Q: The target is a GntR C-terminal domain-containing protein from Rhodobacterales.

Target sequence: MLSRDGRSLIVASLDHNQMAELYVVRGELEGLAARLAARHATAEEVRVLREMVEEDDALRDNPAALARANRRFHKQIHLASHNRYLVQQLDLVHRSMALMATSSLAVHGRGAIAQDEHNNIVKMIEQRNEDGADEALRLHISVAFMTRLKQDAARRKEEG

Starting binder sequence: QDDDDSSEDIEDLKRIIRATQKLLKAFRRSGDDDDDSARELYLEVQANLFKLIKALGKDASDAAFMFFNN

Predicted starting complex, target first:
């Protein structure tokens, strides 16, 4: 029964301001996920994260495989946070990003830079450094946002 | 296990709630004719915000319960 809430029915496309707002939301939630993983992850979950970073290094020259590995890495951190509300909200953010023309960005891995960032995040989690993990993952999302902005600028130039 | 953990859980929920409110605001700027998937997602975000606020109230109530029963 949505007819009376007309303004809630108006989500159709995201402009660059909405994109920036979405990345702020993602950064906040992903940072919290890393903080909570540093706090709550089991020793086995930490080992899995380390193994993922090591295995994914072999994918540096395969952008599509690295993009899929990136999504798996983030999901593993979300689960290691052990906060069901956070996992649910991150799923909604992911689905929101899929609705934008950002699906092309989901396959644009940043290669070695992203893997170096992943390694630092796992290092903070291994050390149980909650603040460091939070900041490292927020920085990672910030770099992803800058990559999206560059791609959007290039696409607009191409399209005229 | 102690009051510090309970306080951290409440602060975590508040961060999640604030982020969810920002997500709802990002959705409010779009037209309604363009995407049924976006509408469905907006409703899920709204429902989830409601759950989060209820959980925040429950955590505060649990803390009050422990206080009065100890």
């Amino acid at each position: 029964m949505l007819s009376r809430d007309g303004r809630s029915l108006i989500v159709a496309s995201l402009d660059h301001n909405q994109m920036a707002e979405l990345y702020v939301v993602r950064g906040e939630l992903e940072g919290l996920a890393a903080r909570l993983a540093a706090r709550h992850a089991t020793a086995e979950e930490v080992r899995v994260l380390r193994e993922m970073v090591e295995e994914d290094d072999a994918l540096r020259d395969n952008p599509a495989a690295l993009a899929r590995a990136n999504r798996r890495f983030h999901k593993q951190i979300h689960l290691a946070s052990h906060n069901r509300y956070l996992v649910q909200q991150l799923d909604l953010v992911h689905r929101s990003m899929a609705l934008m023309a950002t699906s092309s960005l989901a396959v644009h891995g940043r290669g070695a830079i992203a893997q170096d960032e992943h390694n630092n995040i796992v290092k903070m989690i291994e050390q149980r450094n909650e603040d460091g993990a939070d900041e490292a993952l927020r920085l990672h999302i910030s770099v992803a946002f800058m990559t999206r902005l560059k791609q959007d600028a290039a696409r607009r130039k191409e399209e005229g | 296990q102690d009051d510090d953990d309970s306080s951290e859980d409440i602060e975590d929920l508040k961060r999640i709630i604030r982020a969810t409110q920002k997500l709802l605001k990002a959705f409010r700027r779009s037209g309604d004719d363009d995407d049924d998937s976006a509408r469905e997602l907006y409703l899920e975000v709204q429902a989830n915000l409601f759950k989060l606020i209820k959980a925040l109230g429950k955590d505060a109530s649990d803390a009050a319960f422990m206080f009065f029963n100890n």

A: All structures and binding effects described here are computed predictions, not measurements.

Q: What does D12E+G31A+L41P do to the binder?

A: It is predicted to be strongly deleterious, with no reliable binding pose. In the binder's first helix, D12 pairs with target R39 and rests on L36, while G31 has no steady contact. L41, in the second helix, covers target R95, S96 and L99. Proline may disrupt that helix, though no mutation is isolated.

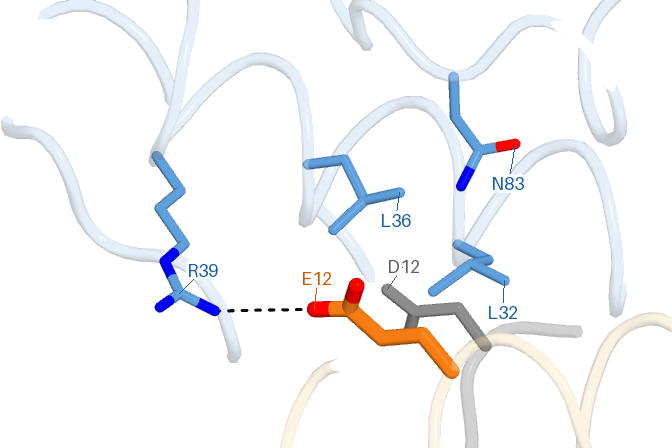
D12E beside target L32, L36 and R39, with the old side chain gray, the new one orange and target residues blue. The close-ups each come from a single predicted structure, whose polar contacts are dashed; the text counts only contacts that most of the models share.

Q: And I16V+F27Q+A55V?

A: This is predicted to weaken binding greatly, again leaving the pose uncertain. Binder I16 nestles among target L29, L32, Y85, L86 and Q89, while F27 meets S96 and A55 meets Y85. Valine may underfill the largely hydrophobic site around I16, but blame could be shared.

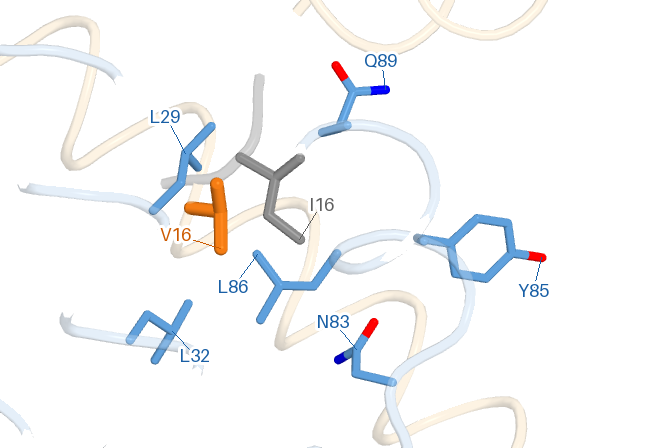
I16V among target L29, L32, Y85, L86 and Q89.

Q: What about T20S, in the first helix?

A: The predicted effect is strongly deleterious. Serine keeps the hydrogen bond to target Q89 but loses threonine's packing against it, and binder D12, I16 and N48 each lose a contact. Threonine's methyl group probably helps seat the helix.

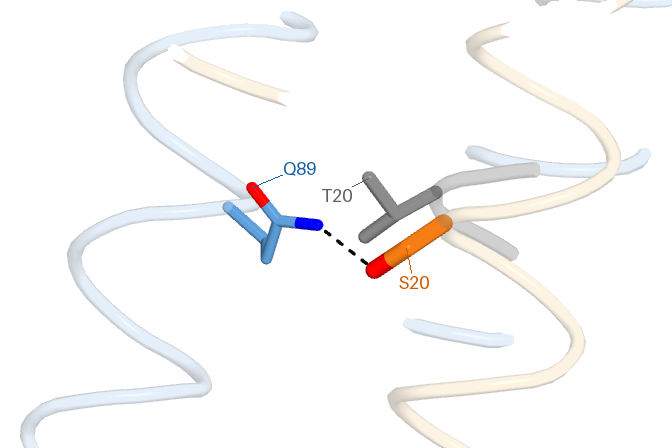
T20S beside target Q89.

Q: How does R15N+Y42F+K51Q fare?

A: Binding is predicted to weaken sharply, and no dependable pose emerges. Binder R15 lies against target L32 and forms a salt bridge with D134, whereas Y42 has no steady contact and K51 only grazes Q88. Asparagine may be too short to cover L32, though this round cannot establish that.

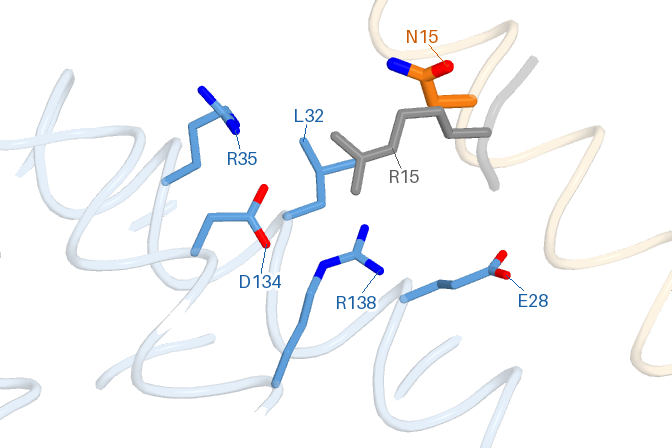
R15N near target L32, R35, D134 and R138.

Q: What happens with D34E+R39I+Q46K?

A: It is predicted to be deleterious. These binder positions, in a loop and the second helix, have no steady target contact before or after. Binder D12 loses target L36, and I16 loses Y85 and Q89, but the contacts do not reveal why.

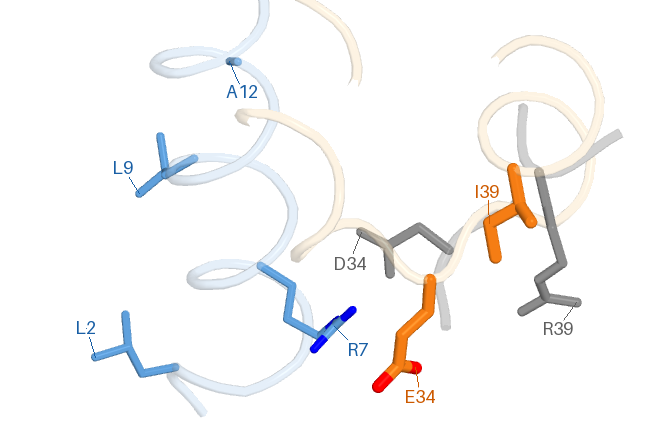
D34E and R39I with target L2, R7, L9 and A12.

Q: And R15H+G31A+V45P?

A: A large weakening of binding is predicted, with a shifted pose. Binder H15 keeps target L32 but loses the D134 salt bridge, and A31 stays off the interface. P45 only brushes target L92, where valine packed. Proline may distort the second helix, but its effect is not separable.

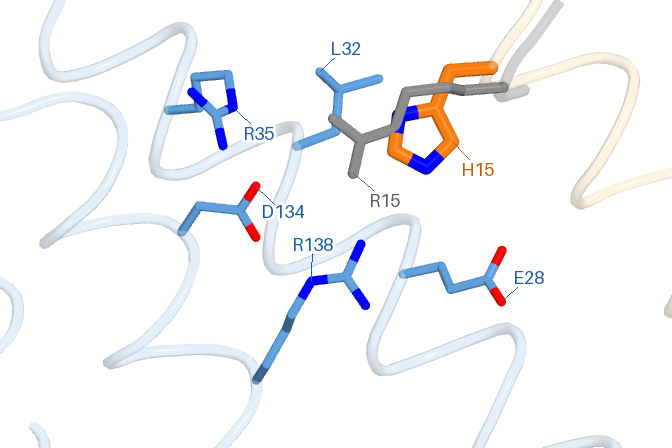
R15H near target L32, R35, D134 and R138.

Q: What does D35N+V45G+F65I do?

A: It is predicted to be beneficial and becomes the parent sequence. Binder G45 hardly reaches target L92, but L23 and L41 now pack there, perhaps using the room valine leaves. In the loop, N35 drops a faint contact with target L99, and position 65 in the third helix remains off the interface. No single mutation can take the credit.

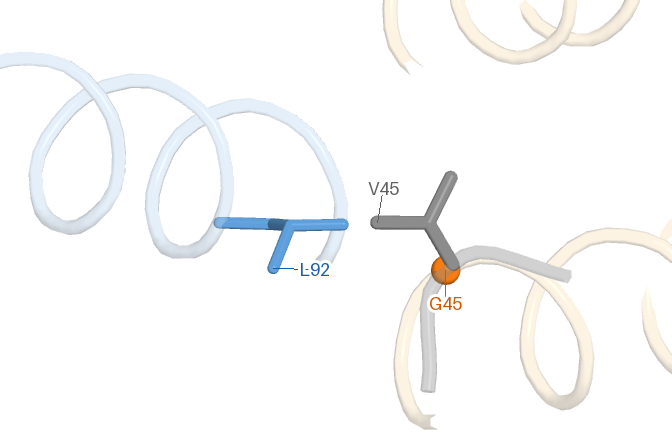
V45G beside target L92, with the old binder laid onto the new pose.

Q: What about D12S on that parent sequence?

A: It is predicted to weaken binding greatly. Binder position 12 loses its salt bridge to target R39 and its packing on L36. The pose shifts, leaving serine skimming target L32, R35 and D134. A small polar group may sit poorly beside these leucines.

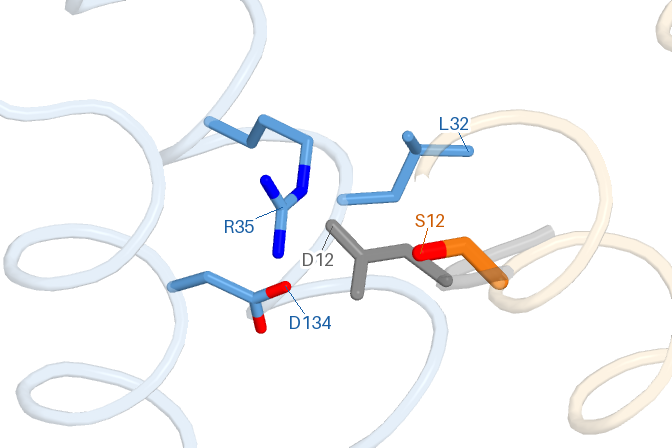
D12S near target L32, R35 and D134, with the old binder laid onto the new pose.

Q: And E44T+G45N+N48D, all in the second helix?

A: The combination is predicted to be strongly deleterious, with no trustworthy pose. Binder E44 pairs with target R95 and lies on L92, G45 grazes L92, and N48 hydrogen-bonds to Q89. Losing the salt bridge, crowding L92 or adding charge beside Q89 could each contribute.

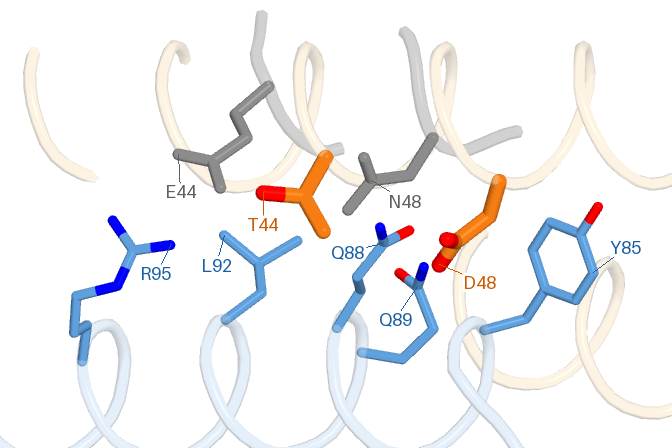
N48D and E44T near target Q89, L92 and R95, with the variant laid onto the earlier design's pose.

Q: How about E8T+L23H+K51Q?

A: Predicted binding weakens severely, and the pose is unresolved. Binder E8 pairs with target R39, L23 packs against L92 and V93, and K51 just reaches Y85. Polar histidine on that hydrophobic patch is a plausible cause, though untested alone.

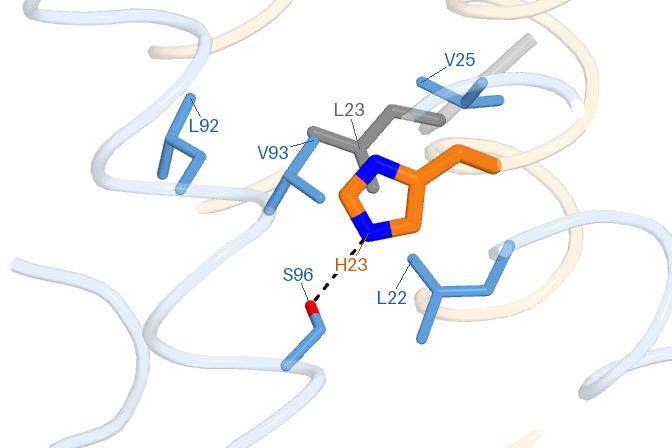
L23H near target L92 and V93.

Q: What does L13F do?

A: It is predicted to weaken binding. Like leucine, the ring packs on target Y85. Binder L23 gains target V25, but D12 loses L36 and K22 loses E28, suggesting that the extra bulk nudges the first helix.

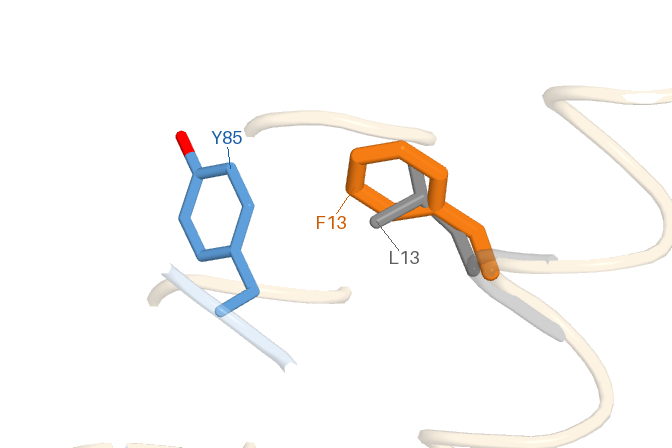
L13F against target Y85.

Q: And R15M+L41V+A55V?

A: This is predicted to be neutral, so the parent sequence stays. Binder M15 keeps target L32, giving up both the D134 salt bridge and the likely repulsion from R35 and R138. V41 retains only target L92, and V55 still meets Y85. The salt bridge seems dispensable here, though gains and losses may cancel.

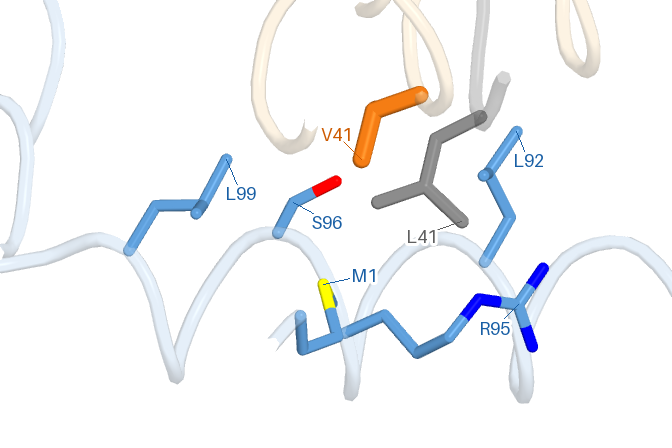
L41V near target L92, R95, S96 and L99.

Q: What about A26I, late in the first helix?

A: It is predicted to strengthen binding and is carried forward. Alanine touches target E21 and makes a backbone hydrogen bond to Q18. Isoleucine loses that bond but keeps E21 and reaches L22, while neighboring contacts rearrange. The larger hydrophobic side chain probably fills space that alanine leaves empty.

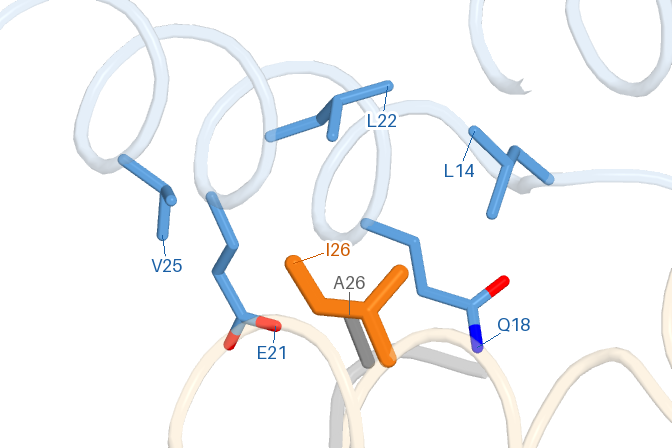
A26I near target Q18, E21 and L22.

Q: What does D12A do to this parent sequence?

A: The prediction is neutral, and it is not kept. Alanine trades target L36 and R39 for packing on L32, while binder D5 picks up a salt bridge to R39. That compensation and a nonpolar surface may explain the contrast with serine, though the parent sequence also differs.

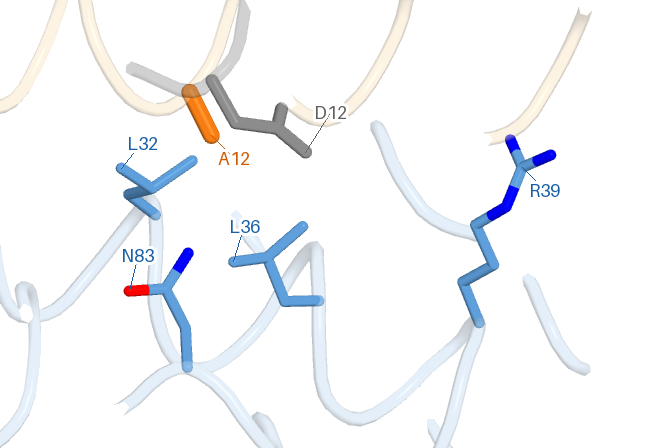
D12A near target L32, L36 and R39.

Q: And E8S?

A: Predicted binding is essentially unchanged, so E8 stays. Serine loses the salt bridge to target R39 and makes no steady contact, suggesting that this pairing near the start of the helix adds little.

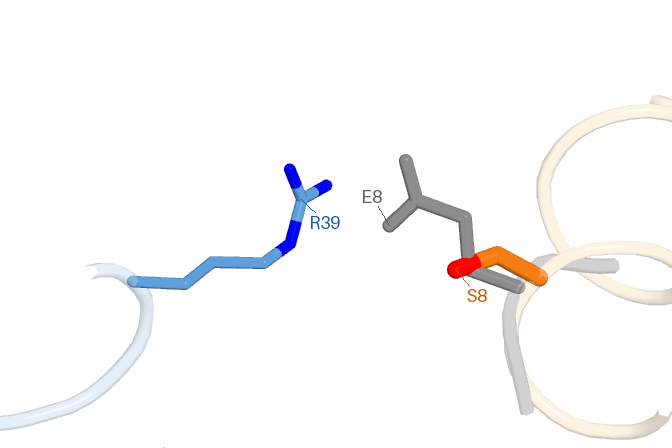
E8S near target R39.

Q: What about E8S+D12A+S37G?

A: This too is predicted to be neutral and is not adopted. Binder S8 hydrogen-bonds to target R39, A12 packs on L32 and L36, and position 37 has no steady contact either way. These contacts may make up for both lost salt bridges.

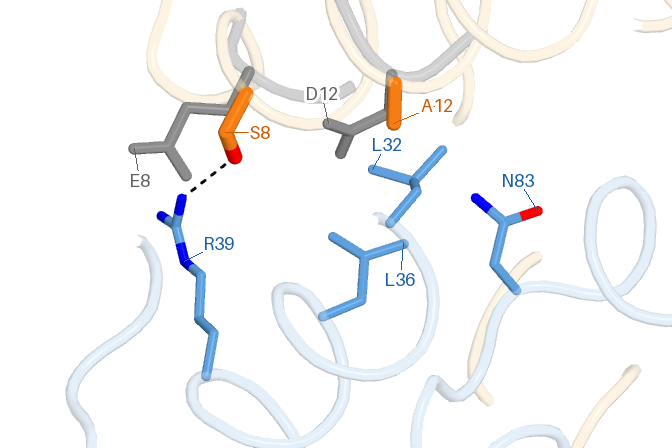
D12A and E8S near target L32, L36 and R39.

Q: How does F27L+D33N+N48Q fare?

A: It is predicted to be beneficial, giving a new parent sequence. Binder L27 only skims target S96 and M100, where phenylalanine packed on both and on L92. N33, like D33, has no steady contact. The longer Q48 keeps the hydrogen bond to target Q89 and reaches Q88. Binder I16 and T20 gain packing on Q89, and L23 regains L92. A closer fit around Q89 may help, but no mutation is isolated.

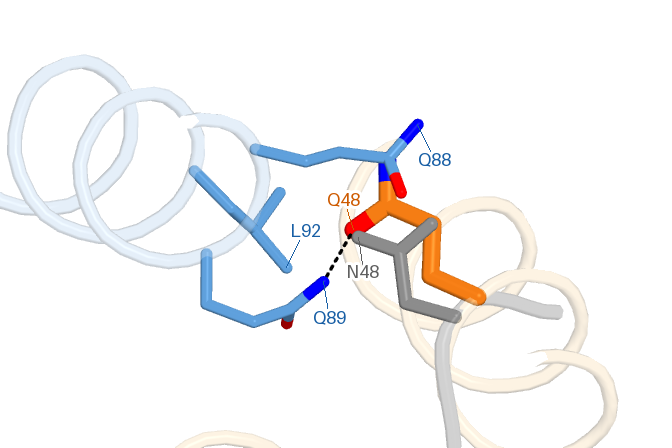
N48Q near target Q88, Q89 and L92.

Q: What about K58R, in a binder loop?

A: It is predicted to be neutral and is left out. Lysine has no steady contact, and arginine only brushes target Y85, probably too lightly to matter.

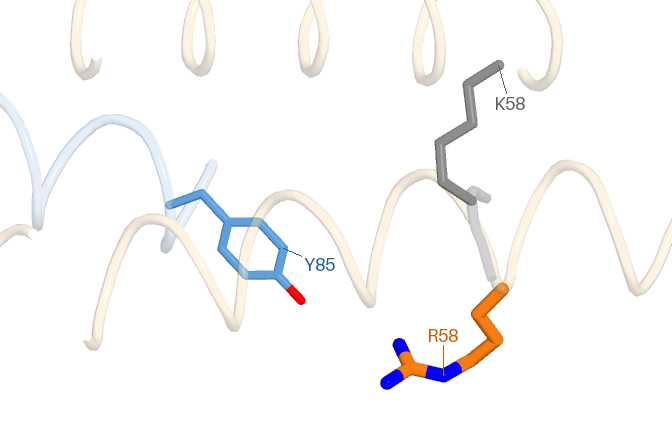
K58R near target Y85, with the old binder laid onto the new pose.

Q: And Q46K?

A: The predicted effect is neutral, so the parent sequence stands. Neither side chain at this second-helix position makes steady contact with the target.

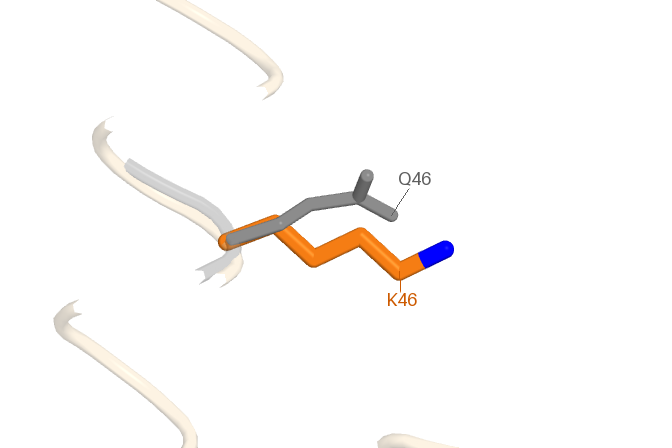
Q46K, with no target residue close enough to draw.

Q: Which design is best overall?

A: The one carrying A26I+F27L+D33N+D35N+V45G+N48Q+F65I. It is predicted to bind far more strongly than the start, with a confidently modelled interface.

Final binder sequence: QDDDDSSEDIEDLKRIIRATQKLLKILRRSGDNDNDSARELYLEGQAQLFKLIKALGKDASDAAIMFFNN

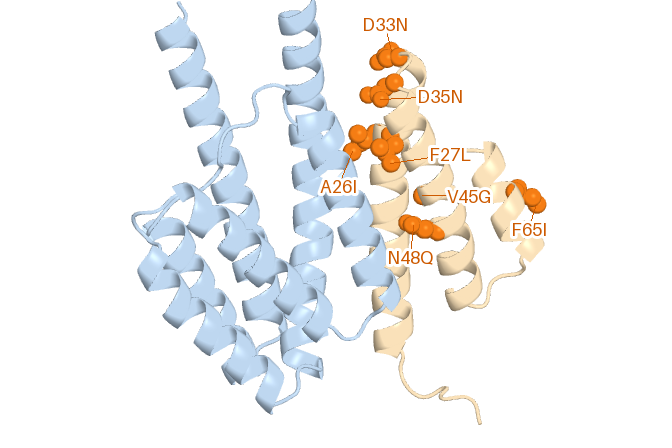
The final complex, with the target pale blue, the binder pale orange and side chains that differ from the start as orange spheres.

Q: What does this target want from a binder?

A: The predictions favor two helices laying hydrophobic side chains on its helical face. Binder I16 covers target L32 and L86, A19 meets L29, L23 covers L92 and V93, and I26 reaches L22 and M100. Binder L13, L52 and A55 surround target Y85, and L41 lies over L92, R95 and S96. Single mutations support isoleucine over alanine at binder position 26, and leucine over phenylalanine at 13.

Target Q89 favors hydrogen bonding combined with packing. Binder T20 supplies both, and Q48 adds another hydrogen bond. Glutamine at 48 and glycine at 45 are favored only as parts of combinations.

Salt bridges link binder E8 and D12 to target R39, R15 to D134, K22 to E28, R29 to E21 and E44 to R95. Those from positions 8, 12 and 15 appear replaceable when nearby packing survives.

The predictions argue against serine at binder positions 12 and 20 and extra bulk at 13. Less certainly, since these changes came in groups, they disfavor proline in the second helix, a smaller residue at 16 and a polar one at 23.